Mutating an antibody against a bacterial ABM domain-containing protein

One helical glutamate stands out on the target, a bacterial ABM domain-containing protein, because side chains from both halves of the starting antibody Fv converge on it. All structures and outcomes here are computed predictions, and real binding may differ.

Target sequence: MILRLWRTRIVLARESEYQRFANERSLPMFRSQSGFLGLYFSGSGEERVVVTVWTSGSAAEALEVSPTYLSTVAAIQEQGFLRPPQSVEVLEIQGTTFPT

Starting antibody: VH: EVQLVESGGGLVQPGGSLRLSCAASGYTINNVYMNWVRQAPGKGLEWVGMISAFYDSIRYNQKFKDRFTISVDKSKNTLYLQMNSLRAEDTAVYYCARGGVGVNFHIFDYWGQGTLVTVSS VL: DIQMTQSPSSLSASVGDRVTITCRASKTVLLPSAWYQQKPGKAPKLLIYSVSKLQSGVPSRFSGSGSGTDFTLTISSLQPEDFATYYCQQMYNFIWTFGQGTKVEIK

Folding the sequences together gives this model.
Amino acid sequence: MILRLWRTRIVLARESEYQRFANERSLPMFRSQSGFLGLYFSGSGEERVVVTVWTSGSAAEALEVSPTYLSTVAAIQEQGFLRPPQSVEVLEIQGTTFPT
Amino acid sequence: EVQLVESGGGLVQPGGSLRLSCAASGYTINNVYMNWVRQAPGKGLEWVGMISAFYDSIRYNQKFKDRFTISVDKSKNTLYLQMNSLRAEDTAVYYCARGGVGVNFHIFDYWGQGTLVTVSS
Amino acid sequence: DIQMTQSPSSLSASVGDRVTITCRASKTVLLPSAWYQQKPGKAPKLLIYSVSKLQSGVPSRFSGSGSGTDFTLTISSLQPEDFATYYCQQMYNFIWTFGQGTKVEIK
Repeated sequence: MILRLWRTRIVLARESEYQRFANERSLPMFRSQSGFLGLYFSGSGEERVVVTVWTSGSAAEALEVSPTYLSTVAAIQEQGFLRPPQSVEVLEIQGTTFPT
Repeated sequence: EVQLVESGGGLVQPGGSLRLSCAASGYTINNVYMNWVRQAPGKGLEWVGMISAFYDSIRYNQKFKDRFTISVDKSKNTLYLQMNSLRAEDTAVYYCARGGVGVNFHIFDYWGQGTLVTVSS
Repeated sequence: DIQMTQSPSSLSASVGDRVTITCRASKTVLLPSAWYQQKPGKAPKLLIYSVSKLQSGVPSRFSGSGSGTDFTLTISSLQPEDFATYYCQQMYNFIWTFGQGTKVEIK
């Protein structure tokens, strides 16, 4: 399993707009992706991290060229509440534990 | 400062083999797409292939029909192109090129100076 | 695969001229195109990315535009150092393709 971390800063005064976009646009987009297992929307202050979990490296790589992902990236950038830097980090999940 | 330095070019006979190297500095090749691009004398740019160490994926221009192999040595921060069964039409300057960071992965933001491969009797 | 067709293949121009180079993709593409400049005996340099964004250190006389399958590089007032070959580039489904190049020469 693969963990993909997308990081950005935001204009803090527009945090509610960011959260609305995440819930209404980004979440349905991720749910539509083959090999998507789940996500966390997270952050502190001006920092935001979208954590997504994938079945494989190939499933996560396919997101990079997905038409719905690319249109969602363009749409969120047009909102004007994102601030640099942005980054992507990809990690192999080497173990998990959750209460049953 | 990002730098890419190709080496290993030279004169080789048809049917021969050659391995090119691209030493990267100022960044870790594990975190970006790395590419080979060639240019025959007086001709345009032609993409050869790419490798992503972080997705464990390799893609080739199908023109090369398994004659070329791309690899990385992460400990040396070095990209390689193994070329086999070389032909006269493979004569070109070979560049390594770095894919951009994040969403810009599909563009080549840094290039090496190139290394010349000449395939001739 | 996607083909990239540049027009013209070459042009002659004088210092101070406005120069326009076009690039047409054979399919609608999702990722923005890029433009590269190459001088004789030198490696290509990234000039424009994301259709219209200038790479660091690129003069403001360079601009890019485009939509759908058609993309344009413009040099508003050609300078002596701008005589070079220009390439457009696109990626479709992890296959990278360059245009044939446009050579800009001194008239």

Numbering runs sequentially along each chain. That glutamate, target E61, hydrogen-bonds with heavy-chain Y33 and S57, forms a salt bridge with heavy-chain R59, and touches heavy-chain Y55 and light-chain F94. Nearby, light-chain L30 and L31 cover target L70. Each mutant is made from, and compared with, the best design so far, called the parent.

Mutant 1. Heavy-chain Y33K is expected to make little difference. The tyrosine's hydrogen bond to target E61 becomes salt bridges to E61 and E64. The charges match, but the cost of shedding water and fixing a flexible lysine may cancel the gain. The parent stays.

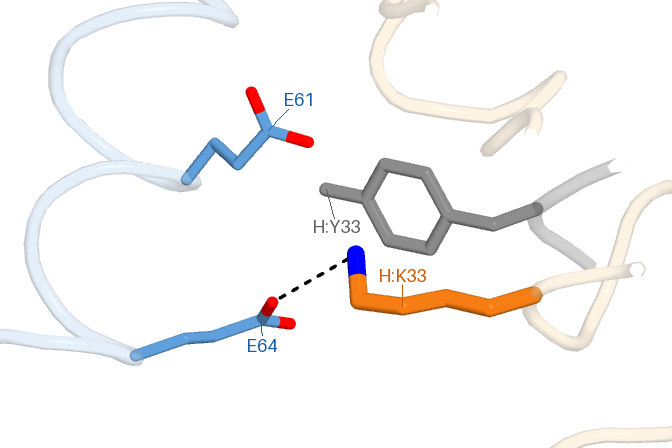
Heavy-chain Y33K beside target E61 and E64, with the old side chain gray, the new one orange and target residues blue. Dashes in these pictures mark polar contacts in a single prediction; some don't hold up in repeat predictions, and the text doesn't count them.

Mutant 2. Together, heavy-chain Y33R and V103L are expected to help greatly. Arginine trades the hydrogen bond to target E61 for a salt bridge to E64. Where valine had no lasting contact, leucine nestles against target W6, V73 and Q77, and its backbone hydrogen-bonds to Q86. Heavy-chain N104 also gains a hydrogen bond to target Q77. Charge pairing and nonpolar burial could both contribute, and the double mutant becomes the parent.

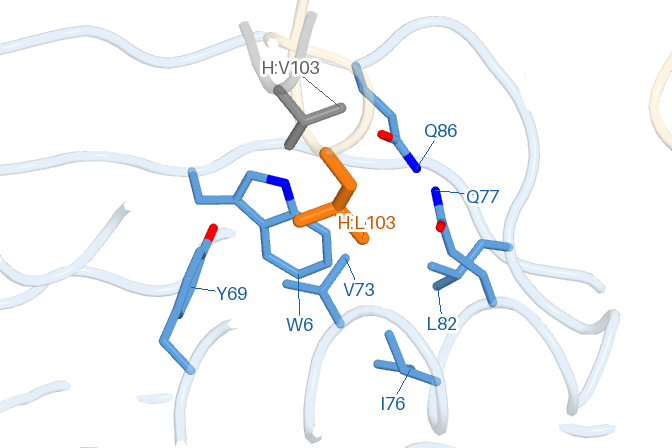
Heavy-chain V103L among target residues including W6, V73, Q77 and Q86.

Mutant 3. Light-chain F94A is expected neither to help nor to hurt, and is not kept. Alanine still touches target V65 but no longer reaches E61. Light-chain M91 loses target V65, while heavy-chain F105 gains target Y69. The ring at light-chain 94 appears dispensable.

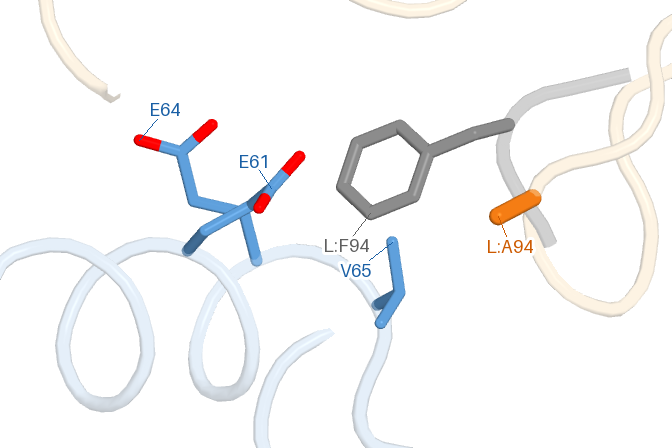
Light-chain F94A near target E61, E64 and V65.

Mutant 4. With heavy-chain L103V and F105I, little change is expected, so the parent stands. Valine keeps target V73 and Q77 but gives up W6 and the backbone bond to Q86, and heavy-chain N104 loses its hydrogen bond. Isoleucine rests on target E64 as phenylalanine did, and heavy-chain V101 now meets target V88. That gain may offset the losses, or the leucine may matter less than its contacts suggest.

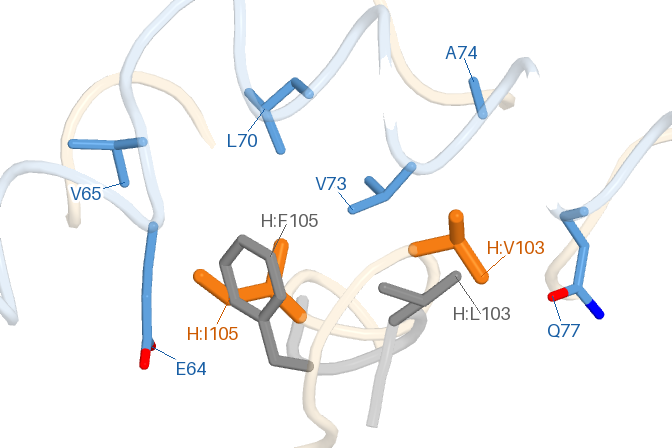
Heavy-chain L103V and F105I near target E64, V73 and Q77, with the parent laid onto the mutant's pose.

Mutant 5. Heavy-chain F54W is expected to hurt, and is dropped. Either ring lies against target V90, but heavy-chain Y55 now touches target G57, and heavy-chain L103 loses its backbone bond to target Q86. The larger ring may nudge the antibody out of its earlier fit.

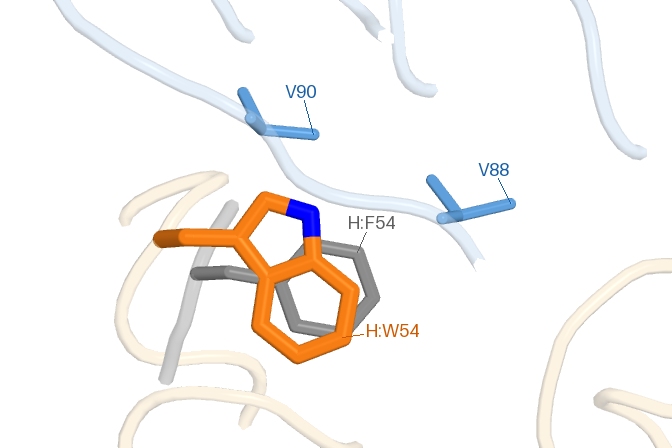
Heavy-chain F54W beside target V88 and V90.

Mutant 6. Heavy-chain Y55E is expected to hurt badly. In the parent, tyrosine hydrogen-bonds to target R4 and E64 and lies across A60, E61, E64 and V90. The mutant cannot be placed reliably, so its contacts are unknown. Losing the ring while adding negative charge near target glutamates is a plausible cause.

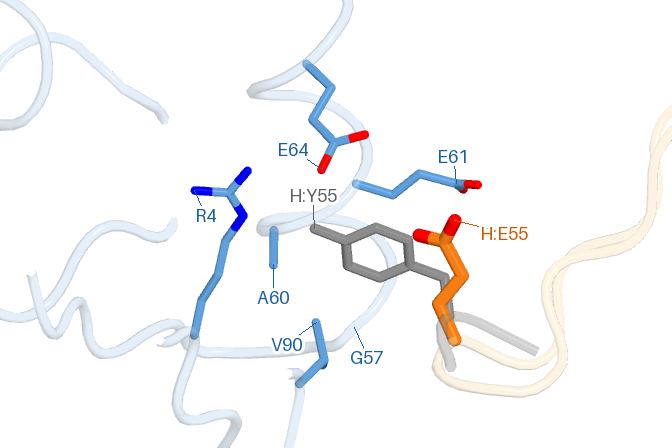
Heavy-chain Y55E laid onto the parent's pose, near target R4, E61, E64 and V90.

Mutant 7. Heavy-chain R33G is expected to hurt a great deal. Glycine has no side chain to form the salt bridge with target E64, and no dependable arrangement of the complex emerges. It may also loosen the loop. Arginine stays.

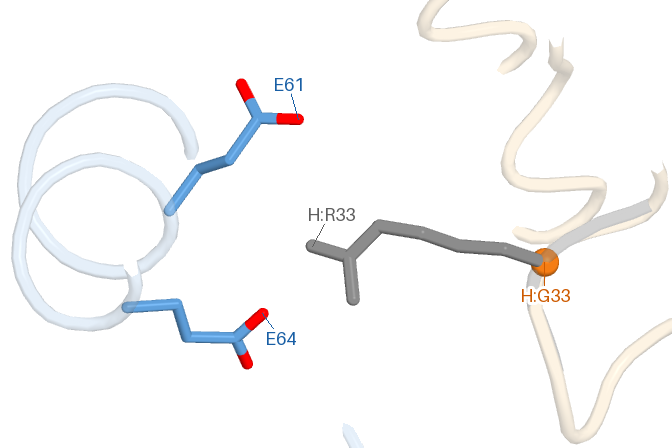
Heavy-chain R33G laid onto the parent's pose, beside target E61 and E64.

Mutant 8. Combining heavy-chain S57W and L103W is expected to hurt severely. The antibody sits differently, with heavy-chain 57 leaving its hydrogen bond to target E61 for contact with P67 and L70. Heavy-chain W103 keeps the leucine's packing partners, adds target I76 and L82, and hydrogen-bonds to Y69 instead of Q86. The added bulk may not fit the original orientation, although neither mutation can be blamed alone.

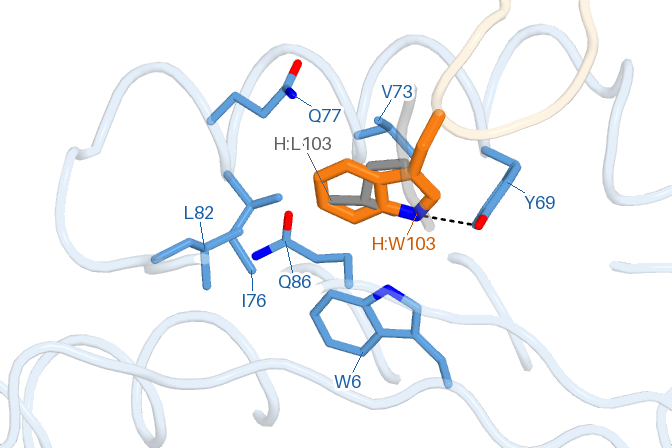
Heavy-chain L103W among target W6, Y69, V73, I76, Q77, L82 and Q86.

Mutant 9. Heavy-chain F105L with light-chain F94K is expected to hurt greatly. Leucine only grazes target E64, where phenylalanine rested. Lysine keeps target V65 and forms a salt bridge to E61, but heavy-chain R59 loses its own bridge there, perhaps through competition. The hydrogen bonds to target R4 and Q86 also vanish, and new packing by heavy-chain F54 and Y55 apparently fails to compensate.

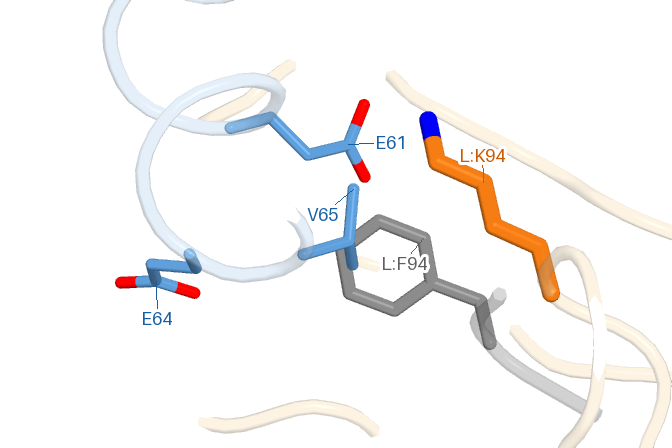
Light-chain F94K beside target E61, E64 and V65.

Mutant 10. For heavy-chain S57G plus light-chain L30I, the expected effect is about neutral, and the parent remains. Glycine forfeits serine's hydrogen bond to target E61, while isoleucine keeps leucine's contacts with P67 and L70. Heavy-chain F105 gains target Y69, and light-chain L31 gains target V73. The extra packing may balance the missing bond.

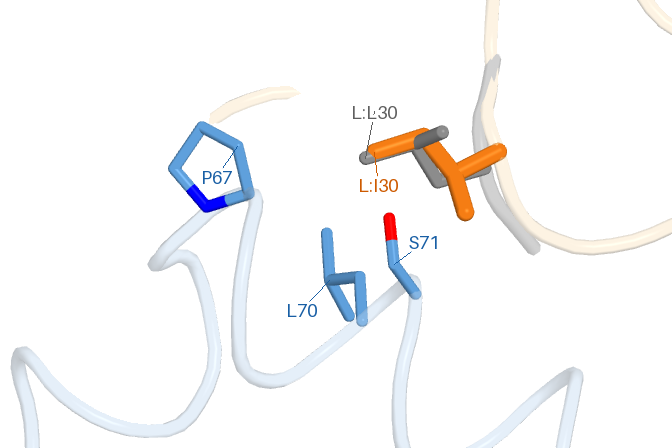
Light-chain L30I near target P67, L70 and S71.

Mutant 11. Heavy-chain Y55R is expected to hurt substantially. The prediction offers no trustworthy placement to compare with tyrosine's packing and hydrogen bonds. Positive charge might seem to suit target E61 and E64, but this spot also borders target R4 and probably needs the flat ring.

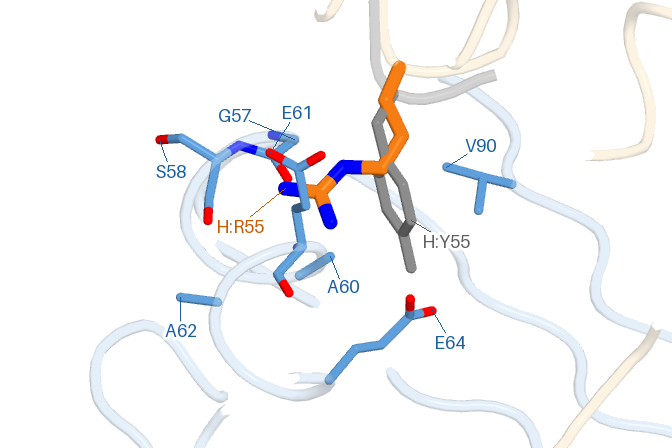
Heavy-chain Y55R laid onto the parent's pose, near target A60, E61, E64 and V90.

Mutant 12. The heavy-chain pair Y55K and L103V is expected to hurt badly. The complex is too uncertain to show what replaces tyrosine's contacts around target E64 or leucine's around W6. Since L103V is tolerated in mutant 4, albeit with another partner, the lysine is the likelier cause.

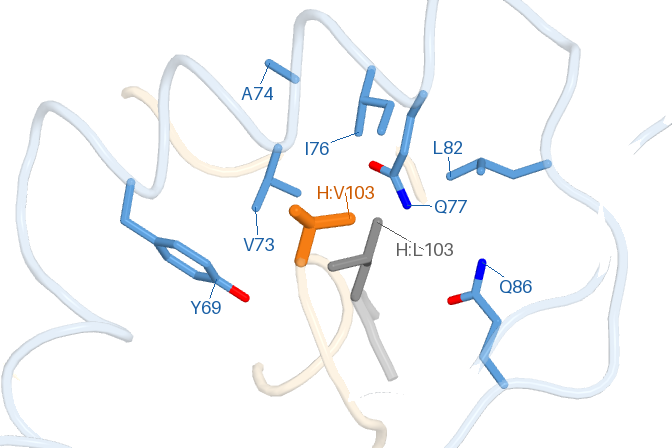
Heavy-chain L103V laid onto the parent's pose, near target V73, Q77 and Q86.

Mutant 13. Pairing heavy-chain Y55H with light-chain F94M is expected to hurt, and neither is kept. Histidine retains target A60 and E61 but loses R4, E64 and V90. Methionine keeps target V65 and exchanges E61 for E64. Packing grows at target Y69, L70 and V73, while light-chain M91 loses target V65. A smaller ring may partly stand in for tyrosine, though the second mutation clouds that inference.

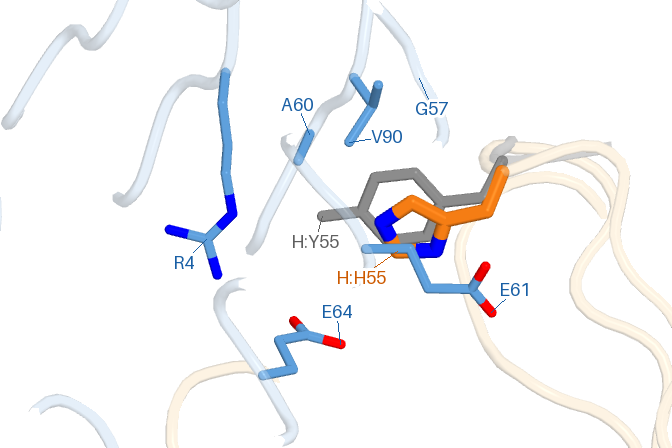
Heavy-chain Y55H among target R4, A60, E61, E64 and V90.

Mutant 14. Heavy-chain Y55D is expected to hurt severely, leaving the antibody's position unresolved. Aspartate is probably too short to span target R4, E64 and V90 as tyrosine does. Because both charges fare poorly here, the missing ring and hydroxyl explain more than repulsion alone can.

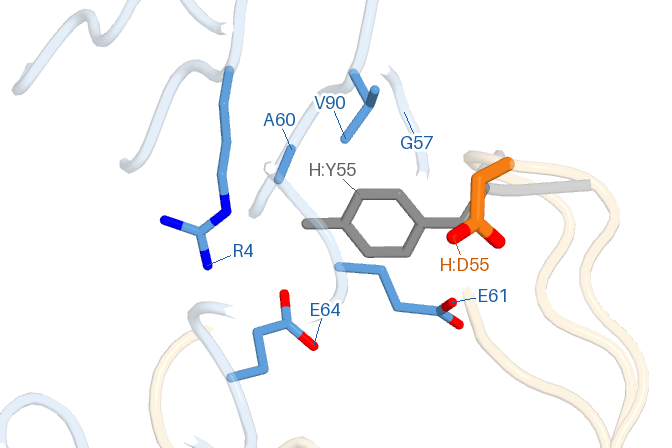
Heavy-chain Y55D laid onto the parent's pose, beside target R4, E61, E64 and V90.

Mutant 15. On its own, light-chain L30I is expected to help, and this mutant becomes the parent. Isoleucine keeps target P67 and L70 and adds S71, while light-chain L31 reaches target V73. Branching closer to the backbone may fit this helical surface better. Comparison with mutant 10 suggests that heavy-chain S57G cancels the benefit there.

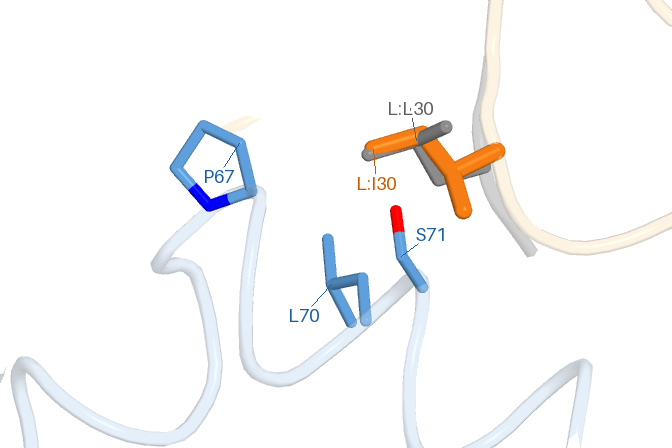
Light-chain L30I beside target P67, L70 and S71.

Mutant 16. From heavy-chain V101E, no appreciable change is expected, so valine stays. Both side chains merely brush target Q86, which probably explains why a large change in chemistry matters so little.

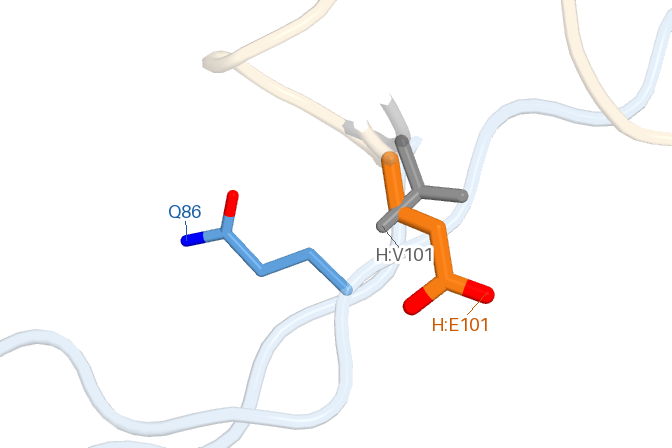
Heavy-chain V101E near target Q86.

The best design overall is mutant 15, carrying heavy-chain Y33R and V103L and light-chain L30I. Together these mutations are expected to help greatly relative to the start, and the interface is predicted with confidence.

Final antibody: VH: EVQLVESGGGLVQPGGSLRLSCAASGYTINNVRMNWVRQAPGKGLEWVGMISAFYDSIRYNQKFKDRFTISVDKSKNTLYLQMNSLRAEDTAVYYCARGGVGLNFHIFDYWGQGTLVTVSS VL: DIQMTQSPSSLSASVGDRVTITCRASKTVILPSAWYQQKPGKAPKLLIYSVSKLQSGVPSRFSGSGSGTDFTLTISSLQPEDFATYYCQQMYNFIWTFGQGTKVEIK

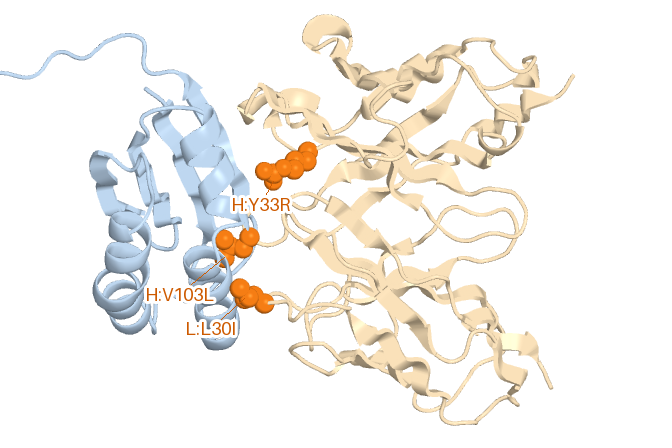
The final complex, with the target pale blue, the antibody pale orange and side chains that differ from the start as orange spheres.

Around target E61 and E64, the predictions favor tyrosine at heavy-chain 55, where it both packs and hydrogen-bonds. It is supported by arginine at heavy-chain 33, a small hydrogen-bonding serine at heavy-chain 57, and the untested salt bridge from heavy-chain R59. For the more nonpolar surface around target W6, P67, L70 and V73, they favor medium-sized aliphatic side chains: isoleucine at light-chain 30 and leucine at heavy-chain 103, though the leucine's benefit is never isolated. Heavy-chain 101 and light-chain 94 appear more forgiving.

The predictions argue against either charge at heavy-chain 55, glycine at heavy-chain 33 and tryptophan at heavy-chain 54. They also disfavor paired tryptophans at heavy-chain 57 and 103, and heavy-chain F105L with light-chain F94K, combinations that make new contacts at the expense of existing ones.